# Editing a minibinder against a transposase IS200-like protein

The target is a transposase IS200-like domain-containing protein from Bacteria candidate phyla.

Target sequence: MPGRATPLVIGEYYHLFNRGSEKRDIFTQPRDYKRFLKTLYYYQYTGPKIRLSKFTKSDFNSFKPNPENKLVQILCYCLMPNHIHFLLKQVKENGISIFMSQLFNSYTKYFNTKYNRVGALFQGVFKSVLMESDEQLKHTSRYIHLNPVVAGLTNDLFSYNWSSYYDFLTGNEKISSVNQVLNFFPSLGKYYKFVEDQVGYSKALRIIKRQAIDFEE

Starting binder: MVEKLRKRLERAVKEGNSEVVLDTVLVTWIQVRAIKHRPKEGSEEFLEKAIAFLKKFAEESKDNPEWYNAAVAVTKEAEKTLAQVRANQ

Predicted starting complex, target first:
């Protein structure tokens, strides 16, 4: 079984991540990030029958999946140049494995075609960590949203376009189910402080204690 | 979202609940900052309405420096952001 030794369980929450093969960048242009987010949105459901590359903008805007086919619920995401982080709930049996397989296969085909490559884009199997408490869930959401500051990509999380932090701050649920985390806080303001109070500390911590799966140079 | 923020602010002021007053001003500021980085349909309307209720709140809060200063600071940023949104249309 890929990832953790224990099986992935319906109704549980997982921190998921993977990295480009040999630490390569998997996003090199804004269009690459946008394609991945579109792919992420599309493959949350089992049963799509047409390739995403064949969807017109009109087809995509009218896409209305059957809720009974939902594989995962996406709480958080962060797209980094050479790796990705998700916080997901498994909704359907094998839902996370199916979702990740469809996502990676579709995006790899896009990337390889665009950049005239062959072969795997991502390292091995994705890695997963079970969320064992509400506290761990809250802290993992913060960790995922702080990643761009920890990596030195920005000093201002409002300006980073490729994470769910903006979705949390504005209540935009197109991709992220923000309320499952935000409901642990008395207000959005309290969540904002929970994340932003750690900006300076997170930059200091990046060199001391992050697991290898977040940053390997 | 702007009408919910206005109503929440007005209720908190009536109740004298300073924590909720200041939290509501903070959340309004968060939305102003989000618009500054990603203006979208409805941004101008949000900013106009936010400026209106913050100015009313500031006028009513002159004898509370903490409330007044927060309201003025966020109003100023919202006005600057509105000018930027209008200039880019």
């Amino acid at each position: 079984m890929p990832g953790r030794a224990t099986p992935l369980v319906i109704g549980e929450y997982y921190h998921l991540f993977n990295r480009g093969s040999e630490k390569r960048d998997i996003f090199t242009q804004p269009r690459d990030y946008k394609r991945f987010l579109k792919t992420l949105y599309y493959y949350q459901y089992t049963g799509p029958k047409i390739r995403l590359s064949k969807f017109t903008k009109s087809d995509f805007n009218s896409f209305k999946p059957n809720p009974e086919n939902k594989l995962v619920q996406i709480l958080c995401y962060c797209l980094m140049p050479n790796h990705i982080h998700f916080l997901l709930k498994q909704v359907k049996e094998n839902g996370i494995s199916i979702f990740m397989s469809q996502l990676f296969n579709s995006y790899t085909k896009y990337f390889n075609t665009k950049y005239n490559r062959v072969g795997a884009l991502f390292q091995g199997v994705f890695k997963s960590v079970l969320m064992e408490s509400d506290e761990q869930l809250k802290h993992t959401s913060r960790y995922i949203h702080l990643n761009p500051v920890v990596a030195g990509l920005t000093n201002d999380l409002f300006s980073y376009n490729w994470s769910s932090y903006y979705d949390f701050l504005t209540g935009n649920e197109k991709i992220s189910s923000v309320n499952q985390v935000l409901n642990f806080f008395p207000s959005l303001g309290k969540y904002y402080k929970f994340v932003e109070d750690q900006v300076g500390y997170s930059k200091a911590l990046r060199i001391i204690k992050r697991q290898a799966i977040d940053f390997e140079e | 979202m702007v009408e919910k923020l206005r109503k929440r602010l007005e209720r908190a002021v009536k109740e004298g609940n300073s924590e909720v007053v200041l939290d509501t001003v903070l959340v309004t500021w968060i939305q102003v900052r989000a618009i500054k980085h990603r203006p979208k349909e409805g941004s101008e309307e949000f900013l106009e309405k936010a400026i209106a209720f913050l100015k009313k709140f500031a006028e009513e809060s002159k004898d509370n420096p903490e409330w007044y200063n927060a309201a003025v600071a966020v109003t100023k940023e919202a006005e600057k952001t509105l000018a930027q949104v209008r200039a880019n249309q």

None of these binders has been made or tested, so every structure and binding effect is a computed prediction.

## The central stretch of helix 2

Binder residue I30, on helix 2, rests against the target's F158, L169 and Y192. What does I30Y do?

Prediction: The edit is expected to hurt badly. The mutant has no reliable placement on the target, probably because a rigid tyrosine ring is too large for the space among these hydrophobic side chains.

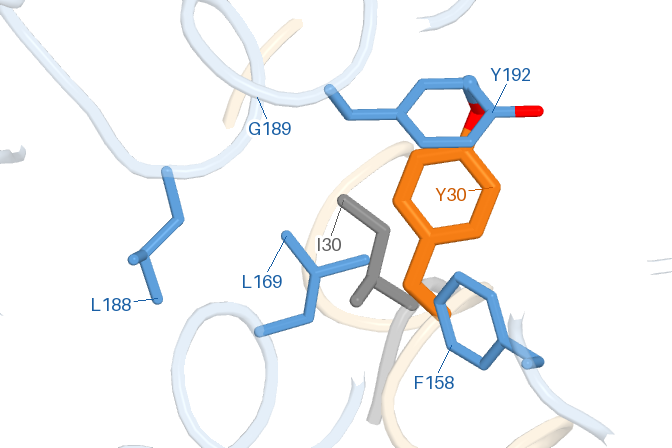
I30Y near target F158, L169 and Y192, with the old side chain gray, the new one orange and target residues blue. Dashes in these pictures mark polar contacts in a single prediction; the discussion ignores those that don't recur across predictions.

Binder V27 touches target L188, while A73, on helix 4, makes no lasting target contact. How do V27I and A73S fare together?

Prediction: They are expected to help, and both enter the baseline. I27 keeps L188 and also reaches target G189, while S73 still has no steady partner. Isoleucine's extra carbon plausibly fills a gap, though neither edit is tried alone.

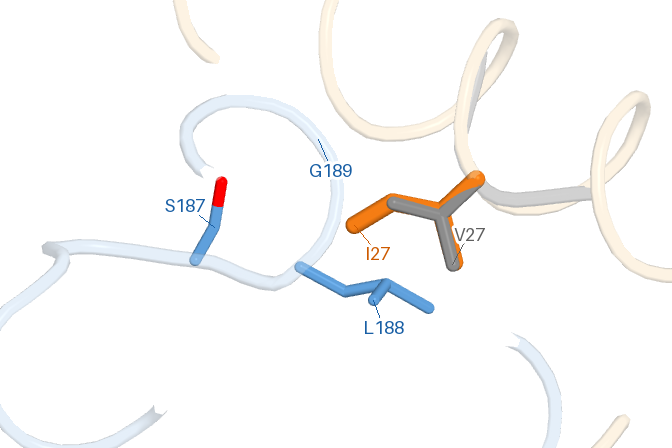
V27I beside target S187, L188 and G189.

Binder D23 hydrogen-bonds to target S187, and W29 lies against target F158 and Y192. What follows from D23Y with W29Y?

Prediction: Binding is expected to suffer greatly, and the complex becomes uncertain. Replacing a short polar group with a ring could be responsible, as could shrinking tryptophan's broad face.

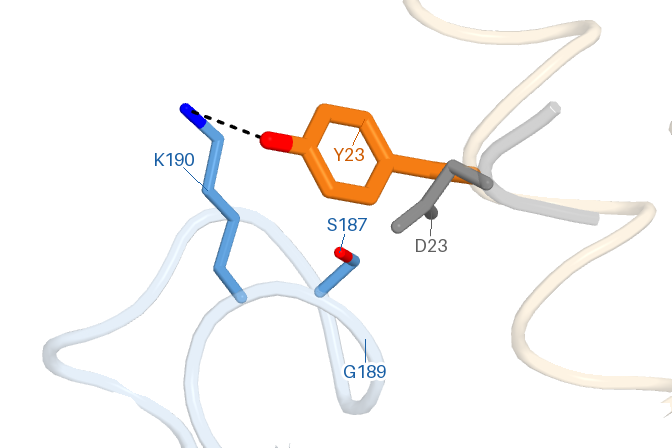
D23Y with target S187, G189 and K190.

## Around the target's aromatic rings

Binder A34 only grazes target F158, Y166 and T170, and R38, in the loop after helix 2, leans on Y166. What about A34G with R38Y?

Prediction: This pair is expected to hurt severely. No dependable bound arrangement emerges. Glycine may loosen the helix, or tyrosine may fit poorly where flexible arginine lay.

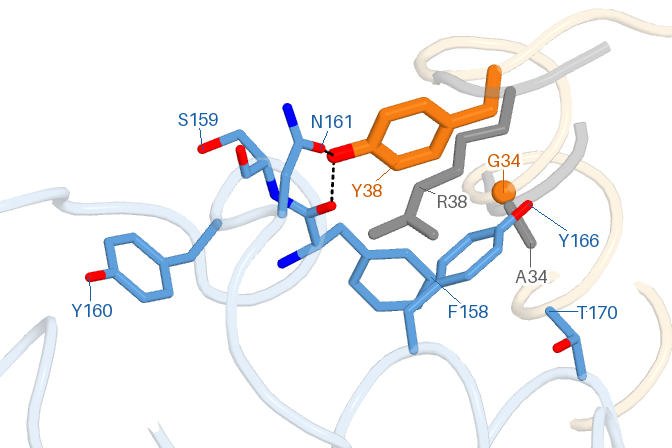
A34G and R38Y near target F158, N161, Y166 and T170.

In the current baseline, binder I30 touches target L188 as well as F158, L169 and Y192. What does I30Y do in this setting?

Prediction: Again it is expected to hurt badly. The binder's position is unresolved, suggesting that the earlier edits make no room for the ring.

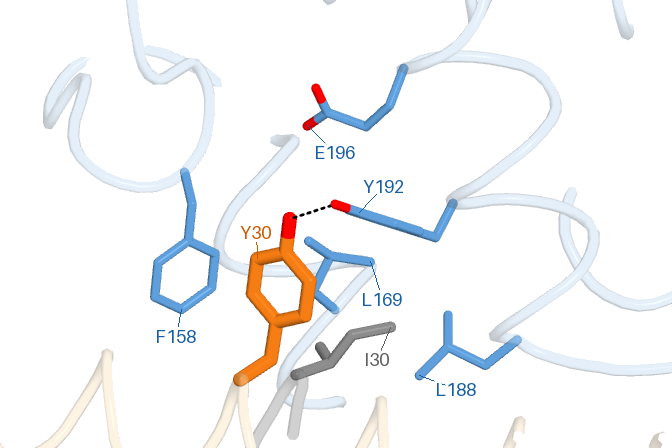
I30Y among target F158, L169, L188 and Y192.

Leucine has the same atoms as isoleucine but branches farther from the backbone. How does I30L fare among those same target residues?

Prediction: Even this edit is expected to hurt greatly. L30 keeps F158 and Y192 but loses L169 and L188. Binder W29 and H37 also lose their hold on F158, although A34 settles against it. The site appears to select for shape as well as hydrophobicity.

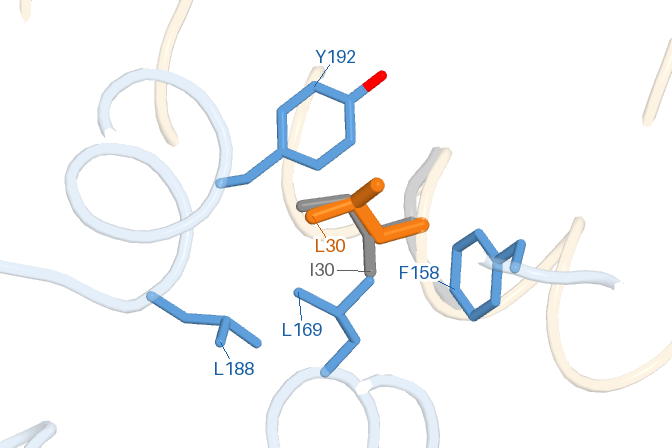
I30L with target F158, L169, L188 and Y192.

## Polar contacts and the loop

Binder R33 forms a salt bridge with target D156 and lies along F158. What is the effect of R33Q?

Prediction: It is expected to hurt. Q33 still touches F158, but the shorter, neutral side chain cannot form the salt bridge, which likely explains the loss.

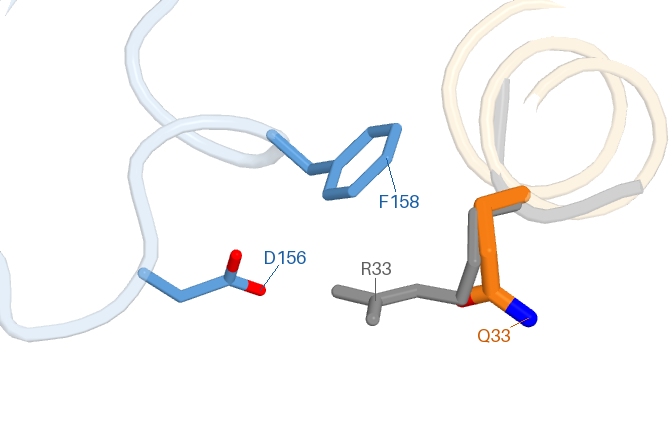
R33Q beside target D156 and F158.

Binder D23 accepts its hydrogen bond from target S187. What happens when D23E lengthens the side chain and keeps the charge?

Prediction: The mutant is expected to hurt binding a great deal. E23 still bonds to S187, and binder H37 gains a hydrogen bond to target D156, so the contacts do not explain the result. Glutamate's extra flexibility is one possible cost.

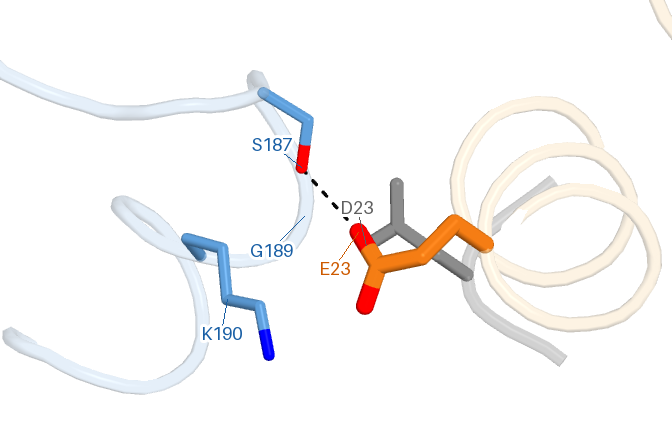
D23E near target S187, G189 and K190.

The binder's loop residue R38 rests on target Y166. What does R38A change?

Prediction: Trimming it is expected to hurt. A38 scarcely reaches Y166. Binder H37 picks up that ring and a hydrogen bond to target N161, but apparently cannot make up for arginine's long side chain.

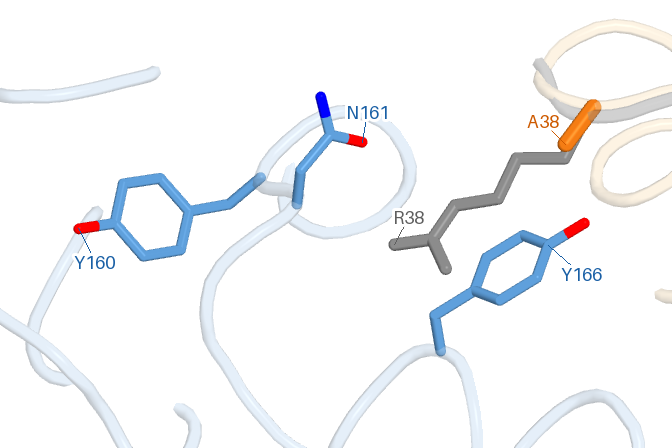
R38A with target Y160, N161 and Y166.

Binder Q31 hydrogen-bonds to the backbone of target L169, and R33 pairs with target D156 while touching F158. How does Q31L with R33Y compare with the baseline?

Prediction: Together they are expected to hurt. L31 trades the backbone bond for contact with target T170. Y33 touches D156 and F158 and hydrogen-bonds to D156, but lacks a positive charge. The added packing seems a poor exchange for the original polar links, though each edit's share is unknown.

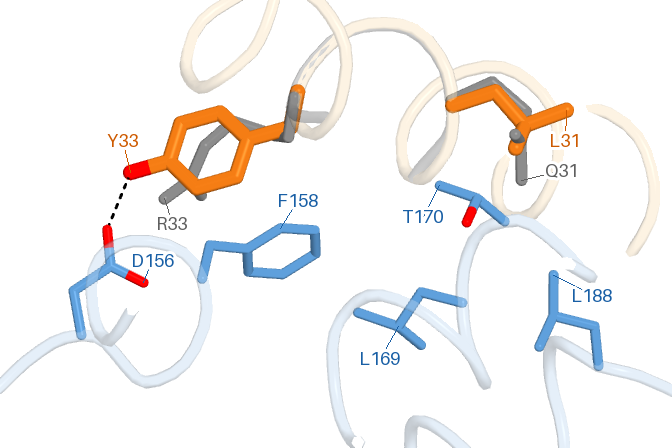
Q31L and R33Y near target D156, F158, L169 and T170.

## Along the binding face

Binder I27 sits against target L188 and G189, and R38 against target Y166. What do I27Y and R38V do?

Prediction: The combination is expected to hurt heavily. The mutant finds no trustworthy docking position. Tyrosine may crowd the target at position 27, while valine may be too short to cover Y166.

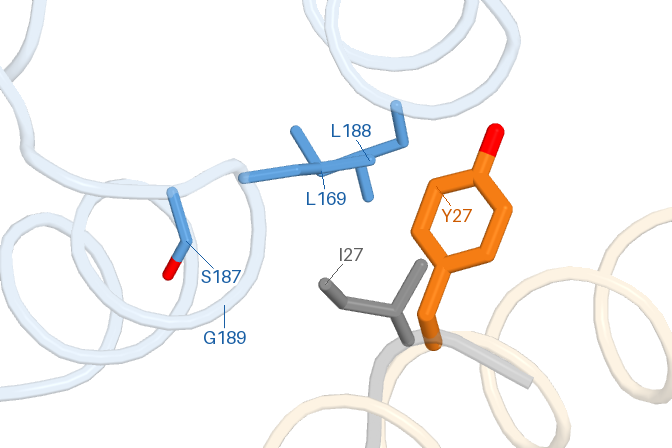
I27Y beside target L169, L188 and G189.

Binder E19 and R33 form salt bridges with target K190 and D156, respectively. What comes of E19M with R33I?

Prediction: These edits are expected to hurt greatly. M19 only brushes K190, and I33 keeps just F158. Binder I30 loses target L188, while H37 gains a hydrogen bond to D156. Removing both charge pairs is the likely cause, but the edit at position 19 is never isolated.

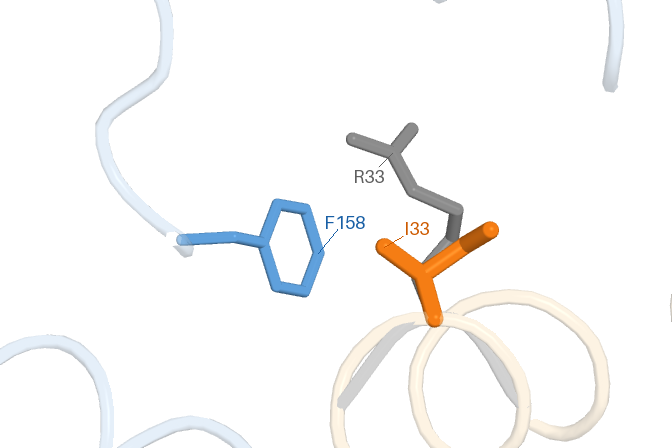
R33I beside target F158, with the old binder overlaid on the new pose.

Binder L26 contacts target G189, Y192 and K193, next to the hydrophobic cluster around I30. What is the effect of L26M with I30N?

Prediction: Binding is expected to be hurt badly, with no well-defined complex. Polar asparagine probably suits the cluster poorly, although flexible methionine may also contribute.

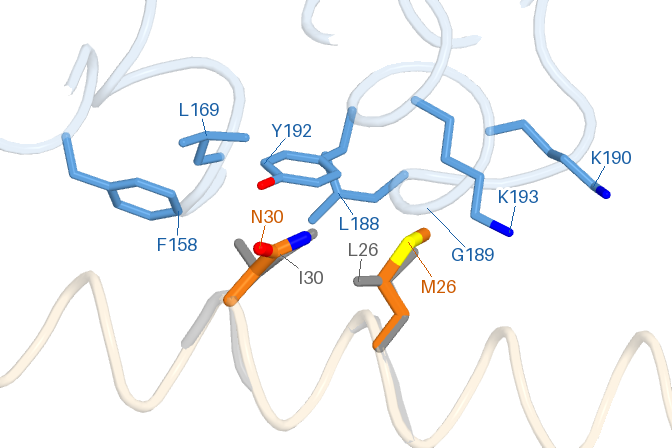
L26M and I30N near target F158, L169, Y192 and K193, with the mutant overlaid on the earlier design's pose.

Binder A34 makes only faint contact with target F158, Y166 and T170. What does A34V do?

Prediction: This edit is expected to help, and it joins the baseline. V34 nestles against those residues and target L169, suggesting that its methyl groups fill space that alanine leaves empty. Binder M1 now reaches T170 and H37 hydrogen-bonds to target D156, while I30 loses target L188.

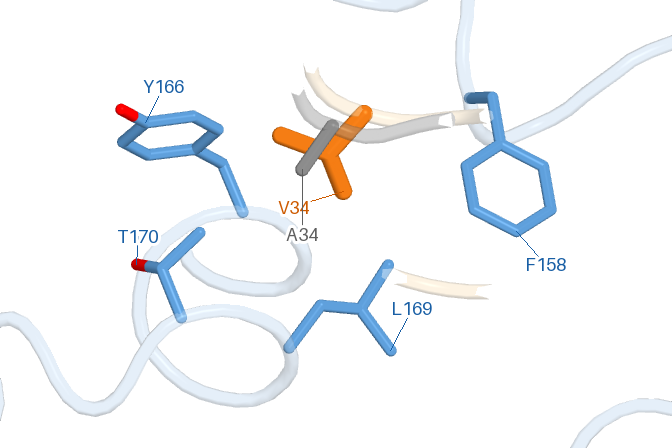
A34V among target F158, Y166, L169 and T170.

Binder D23 still bonds to target S187, and R33 to target D156. How do D23T and R33K fare?

Prediction: The pair is expected to hurt substantially, so the baseline stands. T23 hardly meets S187, K33 touches F158 without the salt bridge, and binder I27 loses target G189. A positive charge alone seems insufficient to hold D156, though either edit could drive the decline.

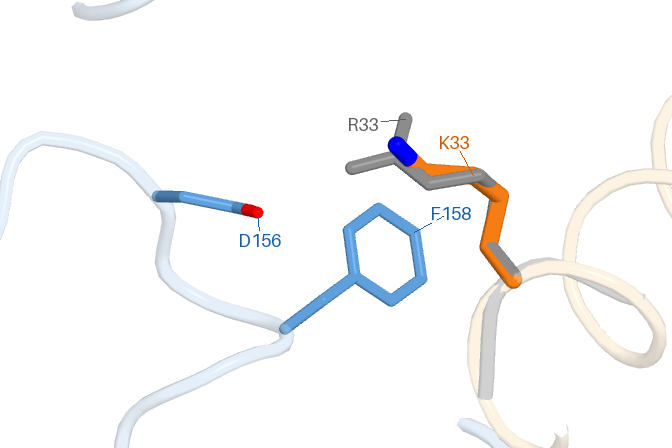
R33K near target D156 and F158, with the old binder overlaid on the new pose.

## The resulting interface

The best design carries V27I, A34V and A73S. It is predicted to bind much better than the starting binder, and its interface is modelled with confidence.

Final binder: MVEKLRKRLERAVKEGNSEVVLDTVLITWIQVRVIKHRPKEGSEEFLEKAIAFLKKFAEESKDNPEWYNAAVSVTKEAEKTLAQVRANQ

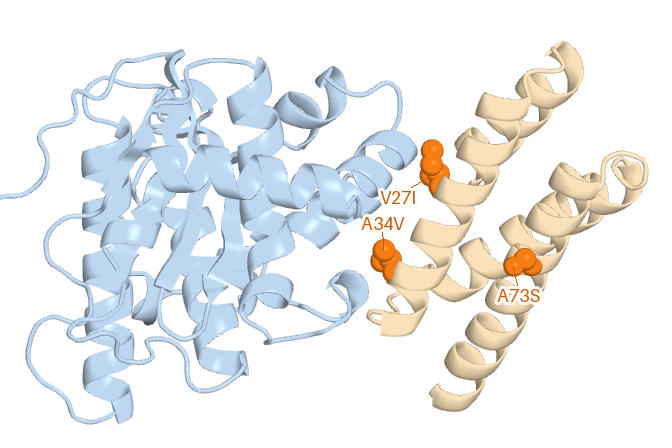
The whole final complex, with the target pale blue, the binder pale orange and side chains that differ from the start as orange spheres.

The predictions favor a binder whose helix 2 presents closely fitted hydrophobic side chains. Isoleucine at 30 meets target F158, L169 and Y192, with L26 and W29 also covering Y192. Valine at 34 fills the space beside target Y166, and isoleucine at 27, introduced together with A73S, suits target L188 and G189.

Around this core, the predictions favor aspartate at 23 for target S187, arginine at 33 for D156 and a long side chain such as arginine at 38 for Y166. Binder E19 and Q31 supply further polar links, although both are changed only in paired edits, and H37 contacts target D156, F158 and S159.

They argue against tyrosine or even leucine at 30, lengthening D23, trimming R38 and trading salt bridges for hydrophobic contact. What this target appears to favor is modest growth into gaps, with the polar contacts left intact.